# Designing a minibinder against transcription elongation factor GreAB

The target is transcription elongation factor GreAB from Planctomycetota.

Target sequence: MDPSDTILSTIDYARLQPLVRDAIVSGSTPQYLIAALEAKLKHARVVEPEQMPADVVTMNSQVRVRDLDIDEVETYTLVYPSFADIAEGNLSVLTPIGAGVLGHVKGATIDMELPYGFSRVRIEDVHFQPESVGQYDV

Starting minibinder: MKDLAEQLKISPLVKYRTFAKMAELALKGLDSENEEEFRRKFIEYAKKLGVNDPEQIEEMYQFFIANKDELVKELGKFYFGYNENQ

Here is the predicted structure of the unmutated complex.
């Protein structure tokens, strides 16, 4: 995962900063996820929502993600933690897949560090990206 | 937990990757909606992740089932942001 390839909207950038800060203070989020998101925030290209490429994973986008180790595709909506509900497909950004795919483009392969090893996923498609339909306040 | 991996001769990564995927399916209700498919998926994922001995797969499966509620809660929280109050 290369945080310098990350594209974030100004809105997502502004909302993710306090989220990461609060996760650090609470101590409930694994340090490597915090570090991954901090690196993205530090190195991301930040653009206005109107200029967000349609095929980039943004907060509240629906994303098709392929697990390359078992060749299975899952569909998630990437959400802030208080809206997490995996039974409905709502995946928190404070998770390995969520932190990994945030800000990357369709077709990207992400190597996510986990305890005991790595997981490889590929972004197969981006659906319902709010920015592409002018929904910036989601 | 080191002892379990050594007893089964399975790396912790393979074990917990299999368990995490099955926890995701359980949170989506597959374990109660189609128990035969749930077991089939467990076997499929264990094999794809490199466990080829049927006896080892059965031991993994029985361990997962025996500990399902705790594994689903803990792995669901870590991998998927599961909130048990919903």

Every structure and binding outcome described here is a computational prediction, not a measurement.

## Around target E74 and I86

The first design makes K48H and F80L in the starting binder, our initial reference, and predicted affinity holds about level. H48 stays against target I70 but gives up the lysine's hydrogen bond to that residue's backbone. The smaller L80 keeps target I86 and loses L91. Neither change is kept.

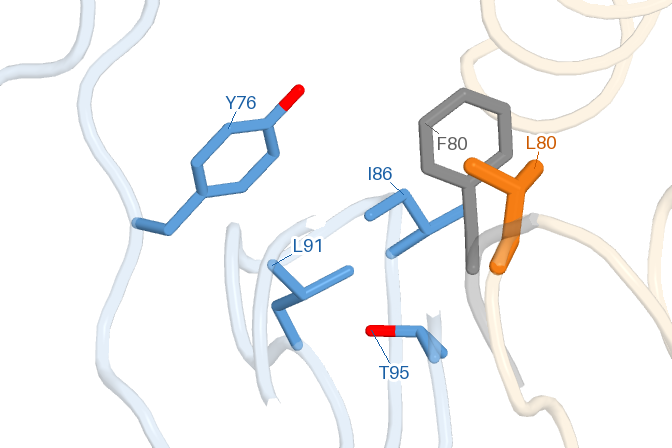
Binder change F80L near target I86 and L91, with the old side chain gray, the new one orange and target residues blue. The close-ups each come from a single predicted structure, whose polar contacts are dashed; the text goes by what most predictions agree on, which may be fewer bonds.

L13A with K28E also leaves predicted affinity about the same. A13 loses target G117 but still meets Y116, now with a backbone-to-backbone hydrogen bond. E28 replaces a salt bridge to target E74 with a like-charge pairing, so that bridge seems dispensable here. The reference stands.

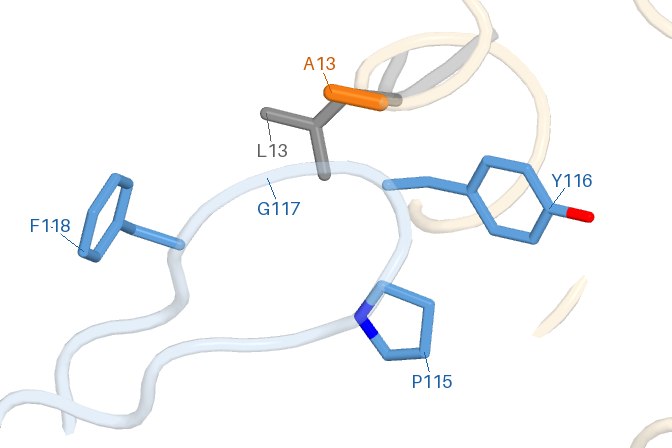
Binder change L13A beside target Y116 and G117.

With E24K, predicted affinity rises, and this design becomes the reference. The glutamate sat close to another acid, target E74. The lysine forms a salt bridge with it, keeps the hydrogen bond to target Y76 and lies against I86, while binder K21 switches from target E74 to D67. Turning repulsion into attraction is the likely benefit.

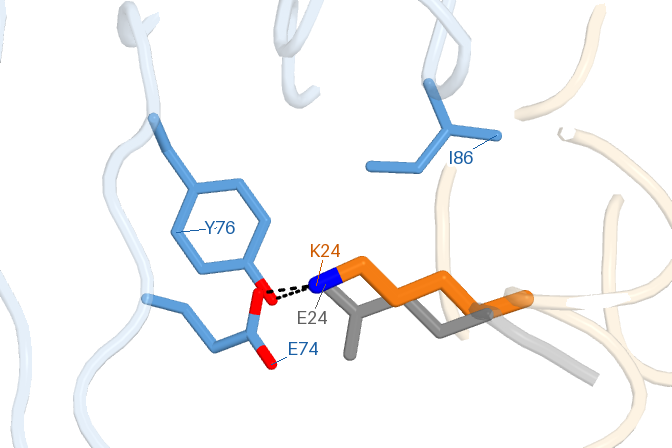
Binder change E24K with target E74, Y76 and I86.

K28Y makes predicted affinity fall, so the lysine stays. Like K28, the tyrosine touches target A87, and it adds contact with I86, including a hydrogen bond to its backbone. Binder F78 loses target P30, but the contacts do not clearly explain the decline.

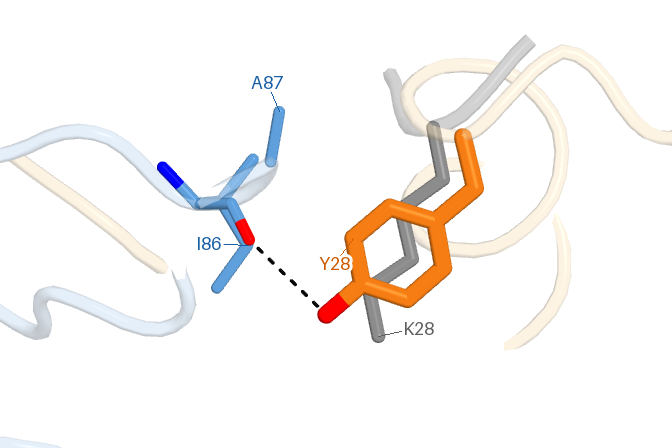
Binder change K28Y beside target I86 and A87.

Next come F78I and F80Y, and predicted affinity rises; both enter the reference. I78 keeps target P115 but leaves P30 and Y32. Y80 reaches target I86 and L91, where the reference's phenylalanine met only I86, and binder Y79 picks up target P115. Better coverage of these nonpolar side chains may help, though neither change is tested alone.

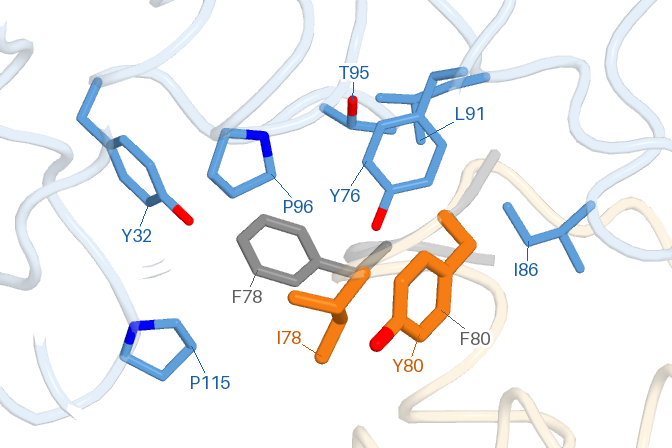
Binder changes F78I and F80Y with target Y32, I86, L91 and P115.

## Target D67, D69 and the Y116 loop

L13Y and Y16T together barely move predicted affinity and are set aside. L13 lay against target Y116 and G117; the tyrosine extends that to L114 and F118 and hydrogen-bonds to D69 and the F118 backbone. T16 still meets target Y116. Meanwhile binder I78 loses target P115, and the new contacts bring no net gain.

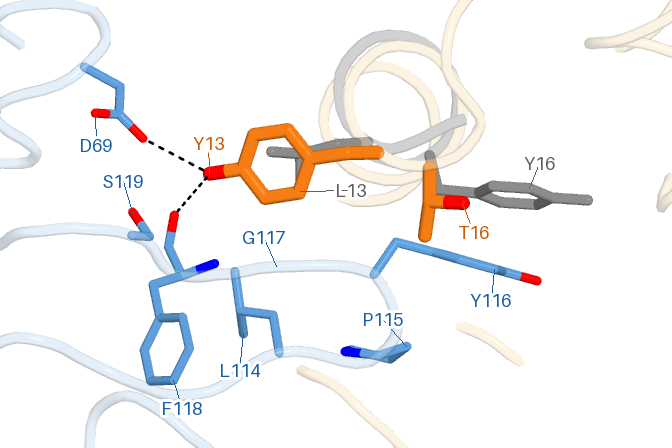
Binder changes L13Y and Y16T with target D69, L114, Y116, G117 and F118.

For R17K, V72I, K77E and I78Y, predicted affinity falls, and the reference is unchanged. K17 retains the arginine's salt bridges to target D67 and D69 and its hydrogen bond to S119, but fits less snugly against D69 and L114. Y78 trades target P115 for P30 and P96, and binder Y79 also loses P115. Binder positions 72 and 77 make no lasting contact. No single change can be blamed.

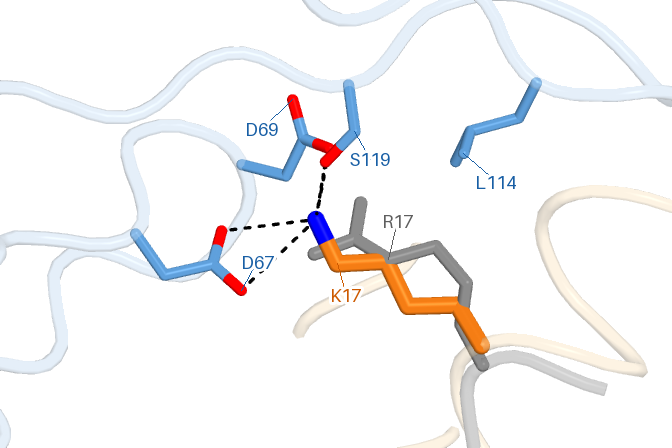
Binder change R17K among target D67, D69, L114 and S119.

Pairing R17N with K21H gives no appreciable shift in predicted affinity, and neither is adopted. N17 only grazes target D69, abandoning the arginine's salt bridges. H21 exchanges the lysine's bridges to target D67 and E72 for a hydrogen bond to D67 and contact with I70. A new bridge from binder K41 to target E72 may partly compensate.

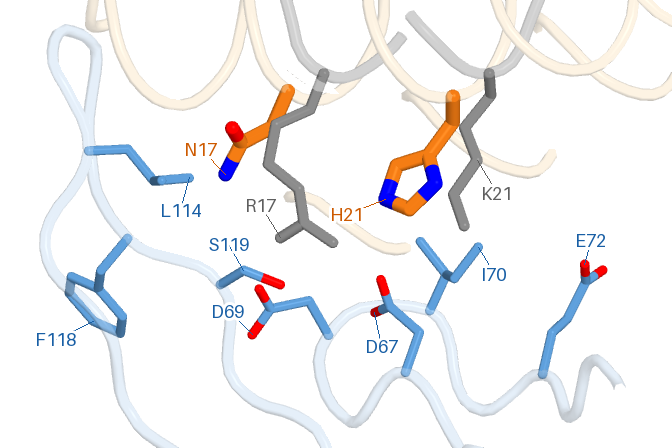
Binder changes R17N and K21H near target D67, D69, I70 and E72.

L13Y and Y16T return with T18V and E84P, and predicted affinity rises, making this the reference. Y13 again hydrogen-bonds to target D69 and the F118 backbone while covering Y116 through F118, and T16 meets Y116. Binder positions 18 and 84 have no persistent target contact before or after. Since the first pair alone was neutral, the added changes seem to matter, perhaps through the binder's own conformation; the contacts do not show how.

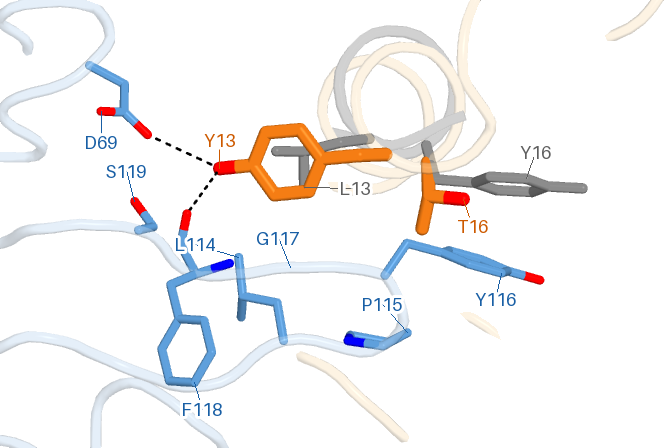
Binder changes L13Y and Y16T alongside target D69, Y116, G117 and F118.

## The surface around target I70 and the binder's periphery

S32K leaves predicted affinity essentially where it was and is not kept. Neither serine nor lysine in this binder loop engages the target.

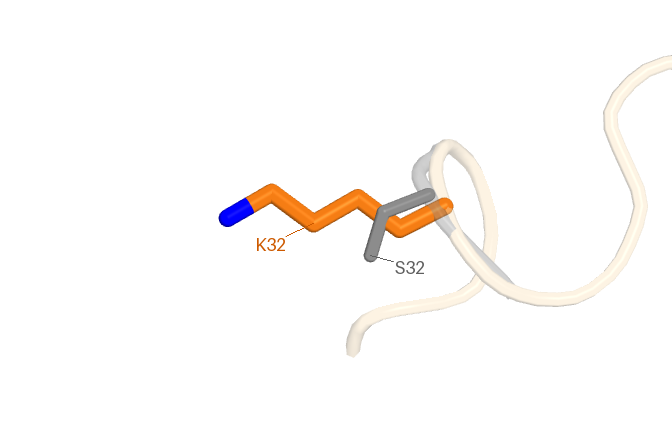
Binder change S32K, with no target residue near enough to draw.

With Y13H, K24R, Y45M and L49K, predicted affinity falls sharply, and the design is dropped. No reliable bound arrangement emerges, so we can only ask what was removed: Y13's hydrogen bonds, the lysine paired with target E74, Y45's hydrogen bond to target E72, and the cover that Y45 and L49 gave target I70. Any of these could contribute.

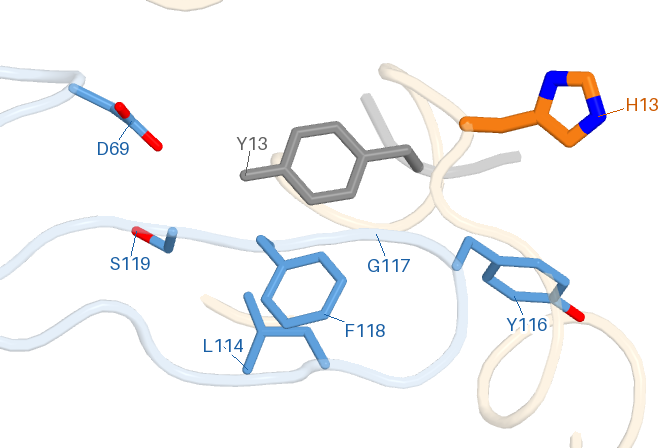
Binder change Y13H, laid onto the earlier design's pose, near target D69, Y116 and F118.

F63Y has no evident effect on predicted affinity, and the reference stays. This position in the binder's fourth helix makes no consistent target contact with or without the hydroxyl.

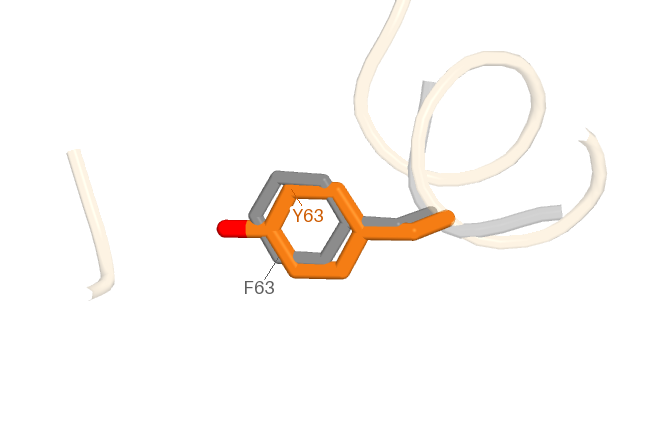
Binder change F63Y, with no target residue within drawing range.

Combining K24R, Y45H, K48F and L49R brings a steep fall in predicted affinity, and none is retained. R24 keeps the bridge to target E74 and adds a hydrogen bond to the I86 backbone. H45 still meets target I70 and hydrogen-bonds to E72, and F48 touches D69 as well as I70. R49, however, leaves target I70 for a salt bridge with D69, which loses its hydrogen bond from binder Y13. Binder L27 and K28 also lose target I86 and A87. Giving up nonpolar contact is a plausible cost, though the changes are confounded.

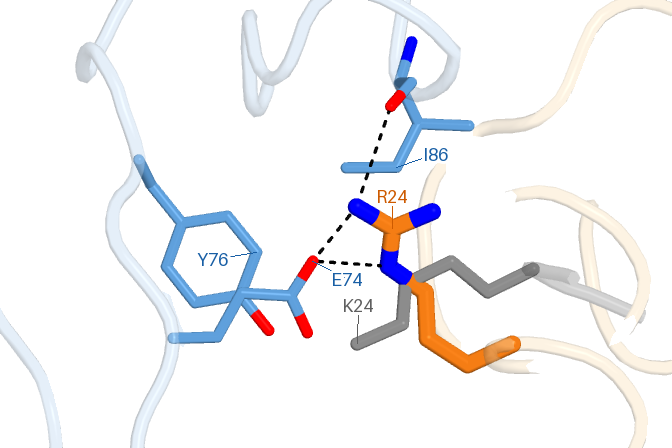
Binder change K24R with target E74, Y76 and I86.

L49V alone makes predicted affinity fall a long way, so leucine stays. Valine, a carbon shorter, scarcely reaches target I70, and binder Y80 loses target L91. This isolated change suggests that position 49 needs enough nonpolar reach to meet I70, which also fits the results with lysine and arginine there.

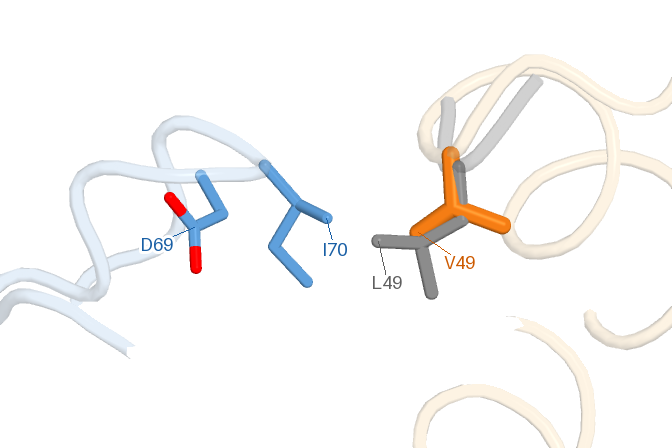
Binder change L49V near target D69 and I70.

Changing the binder's own D69 to glutamate, D69E, keeps predicted affinity roughly steady. Neither acid holds a contact with the target, and the change is not carried forward.

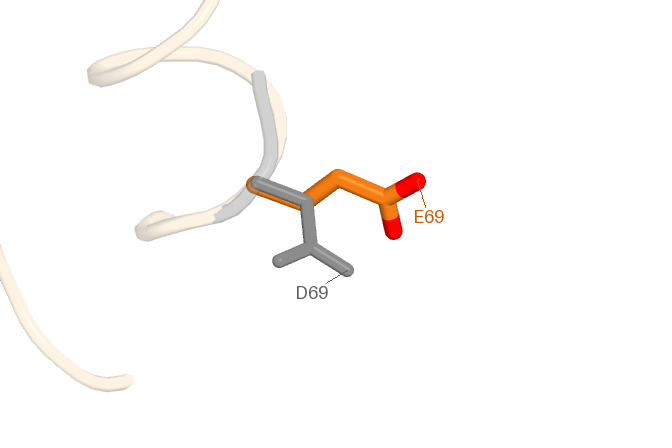
Binder change D69E, with no target residue close enough to show.

## Across the binding face

Y13V, Y45L, L49K and K77R together make predicted affinity fall heavily, leaving the reference in place. The complex is too uncertain to read new contacts. Valine cannot make Y13's side-chain hydrogen bonds, leucine cannot make Y45's to target E72, and lysine puts a charge where L49 met target I70. Binder K77 had no stable contact. Losing L49 is again a suspect, but is not isolated.

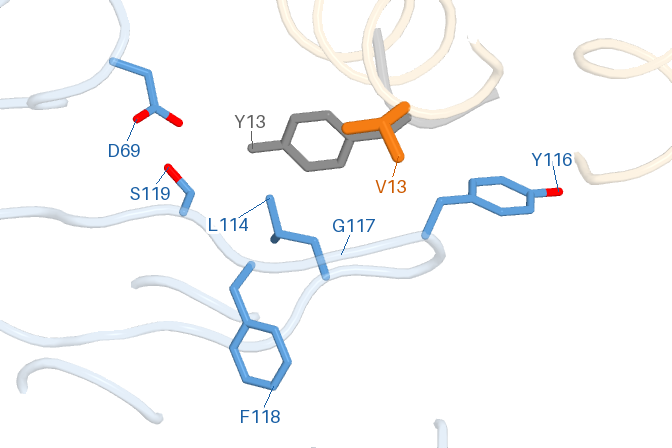
Binder change Y13V, laid onto the earlier design's pose, near target D69, Y116 and F118.

For T16I, K28I, K41R and Y80R, the fall in predicted affinity is also large, and all are discarded. Again the binder cannot be placed reliably. In the reference, T16 meets target Y116, K28 meets A87, K41 brushes E72, and Y80 covers I86 and L91. A charged arginine seems a poor match for that last, greasy patch, although the other changes may share the blame.

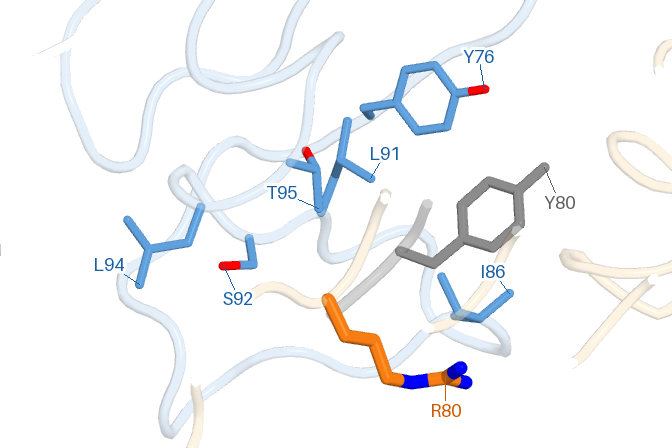
Binder change Y80R near target Y76, I86 and L91.

K2L with E33K leaves predicted affinity about unchanged, and neither is kept. Both original loop residues lack a steady contact; L2 just skims target Y116, and K33 finds no partner.

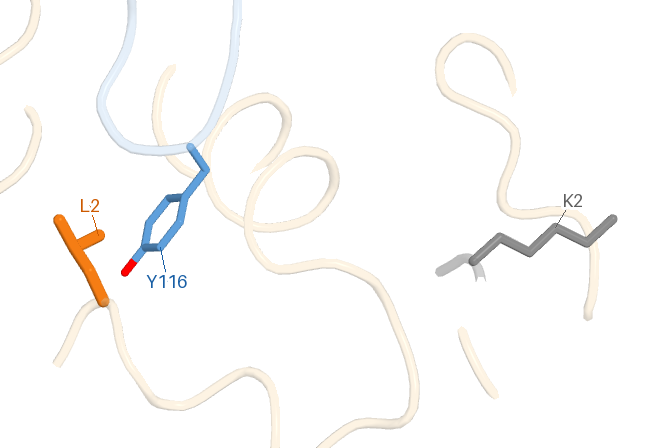
Binder change K2L near target Y116, with the old binder laid onto the new pose.

## What the target asks of a binder

The best design carries L13Y, Y16T, T18V, E24K, F78I, F80Y and E84P. Its predicted affinity is far above the starting binder's, and its interface is modelled with confidence.

Final sequence: MKDLAEQLKISPYVKTRVFAKMAKLALKGLDSENEEEFRRKFIEYAKKLGVNDPEQIEEMYQFFIANKDELVKELGKIYYGYNPNQ

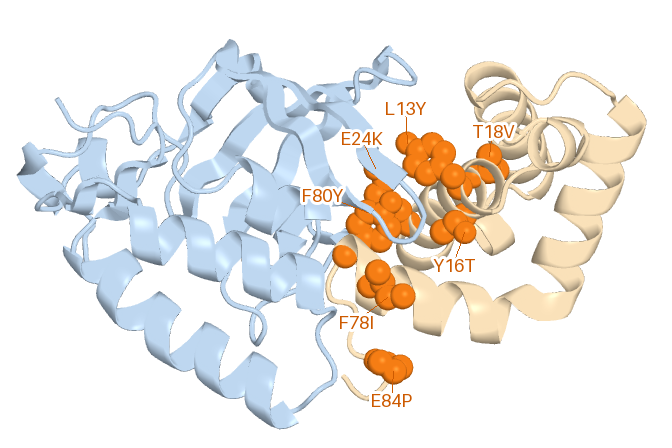
The whole final complex, with the target pale blue, the binder pale orange and side chains that differ from the start as orange spheres.

The predictions favor a binder that covers the target's exposed nonpolar residues and complements the acids beside them. The clearest evidence is for leucine at binder position 49, joining Y45 and K48 around target I70, and for lysine rather than glutamate at 24, facing target E74. Binder R17 and K21 pair with target D67, D69 and E72, though replacing both with neutral polar residues is tolerated.

Elsewhere the support comes from combined changes and the modelled contacts. These favor an aromatic at binder 80 over target I86 and L91, with L27 alongside, and Y79 against target L114 and P115. Binder P12, Y13 and T16 cradle target Y116, with Y13 also hydrogen-bonding to target D69.

The predictions argue against a shorter or charged side chain at binder 49, an acid at 24, tyrosine at 28 and, less certainly, arginine at 80. Extra contacts alone do not guarantee higher predicted affinity, and most changes confined to positions away from the target leave it where it was.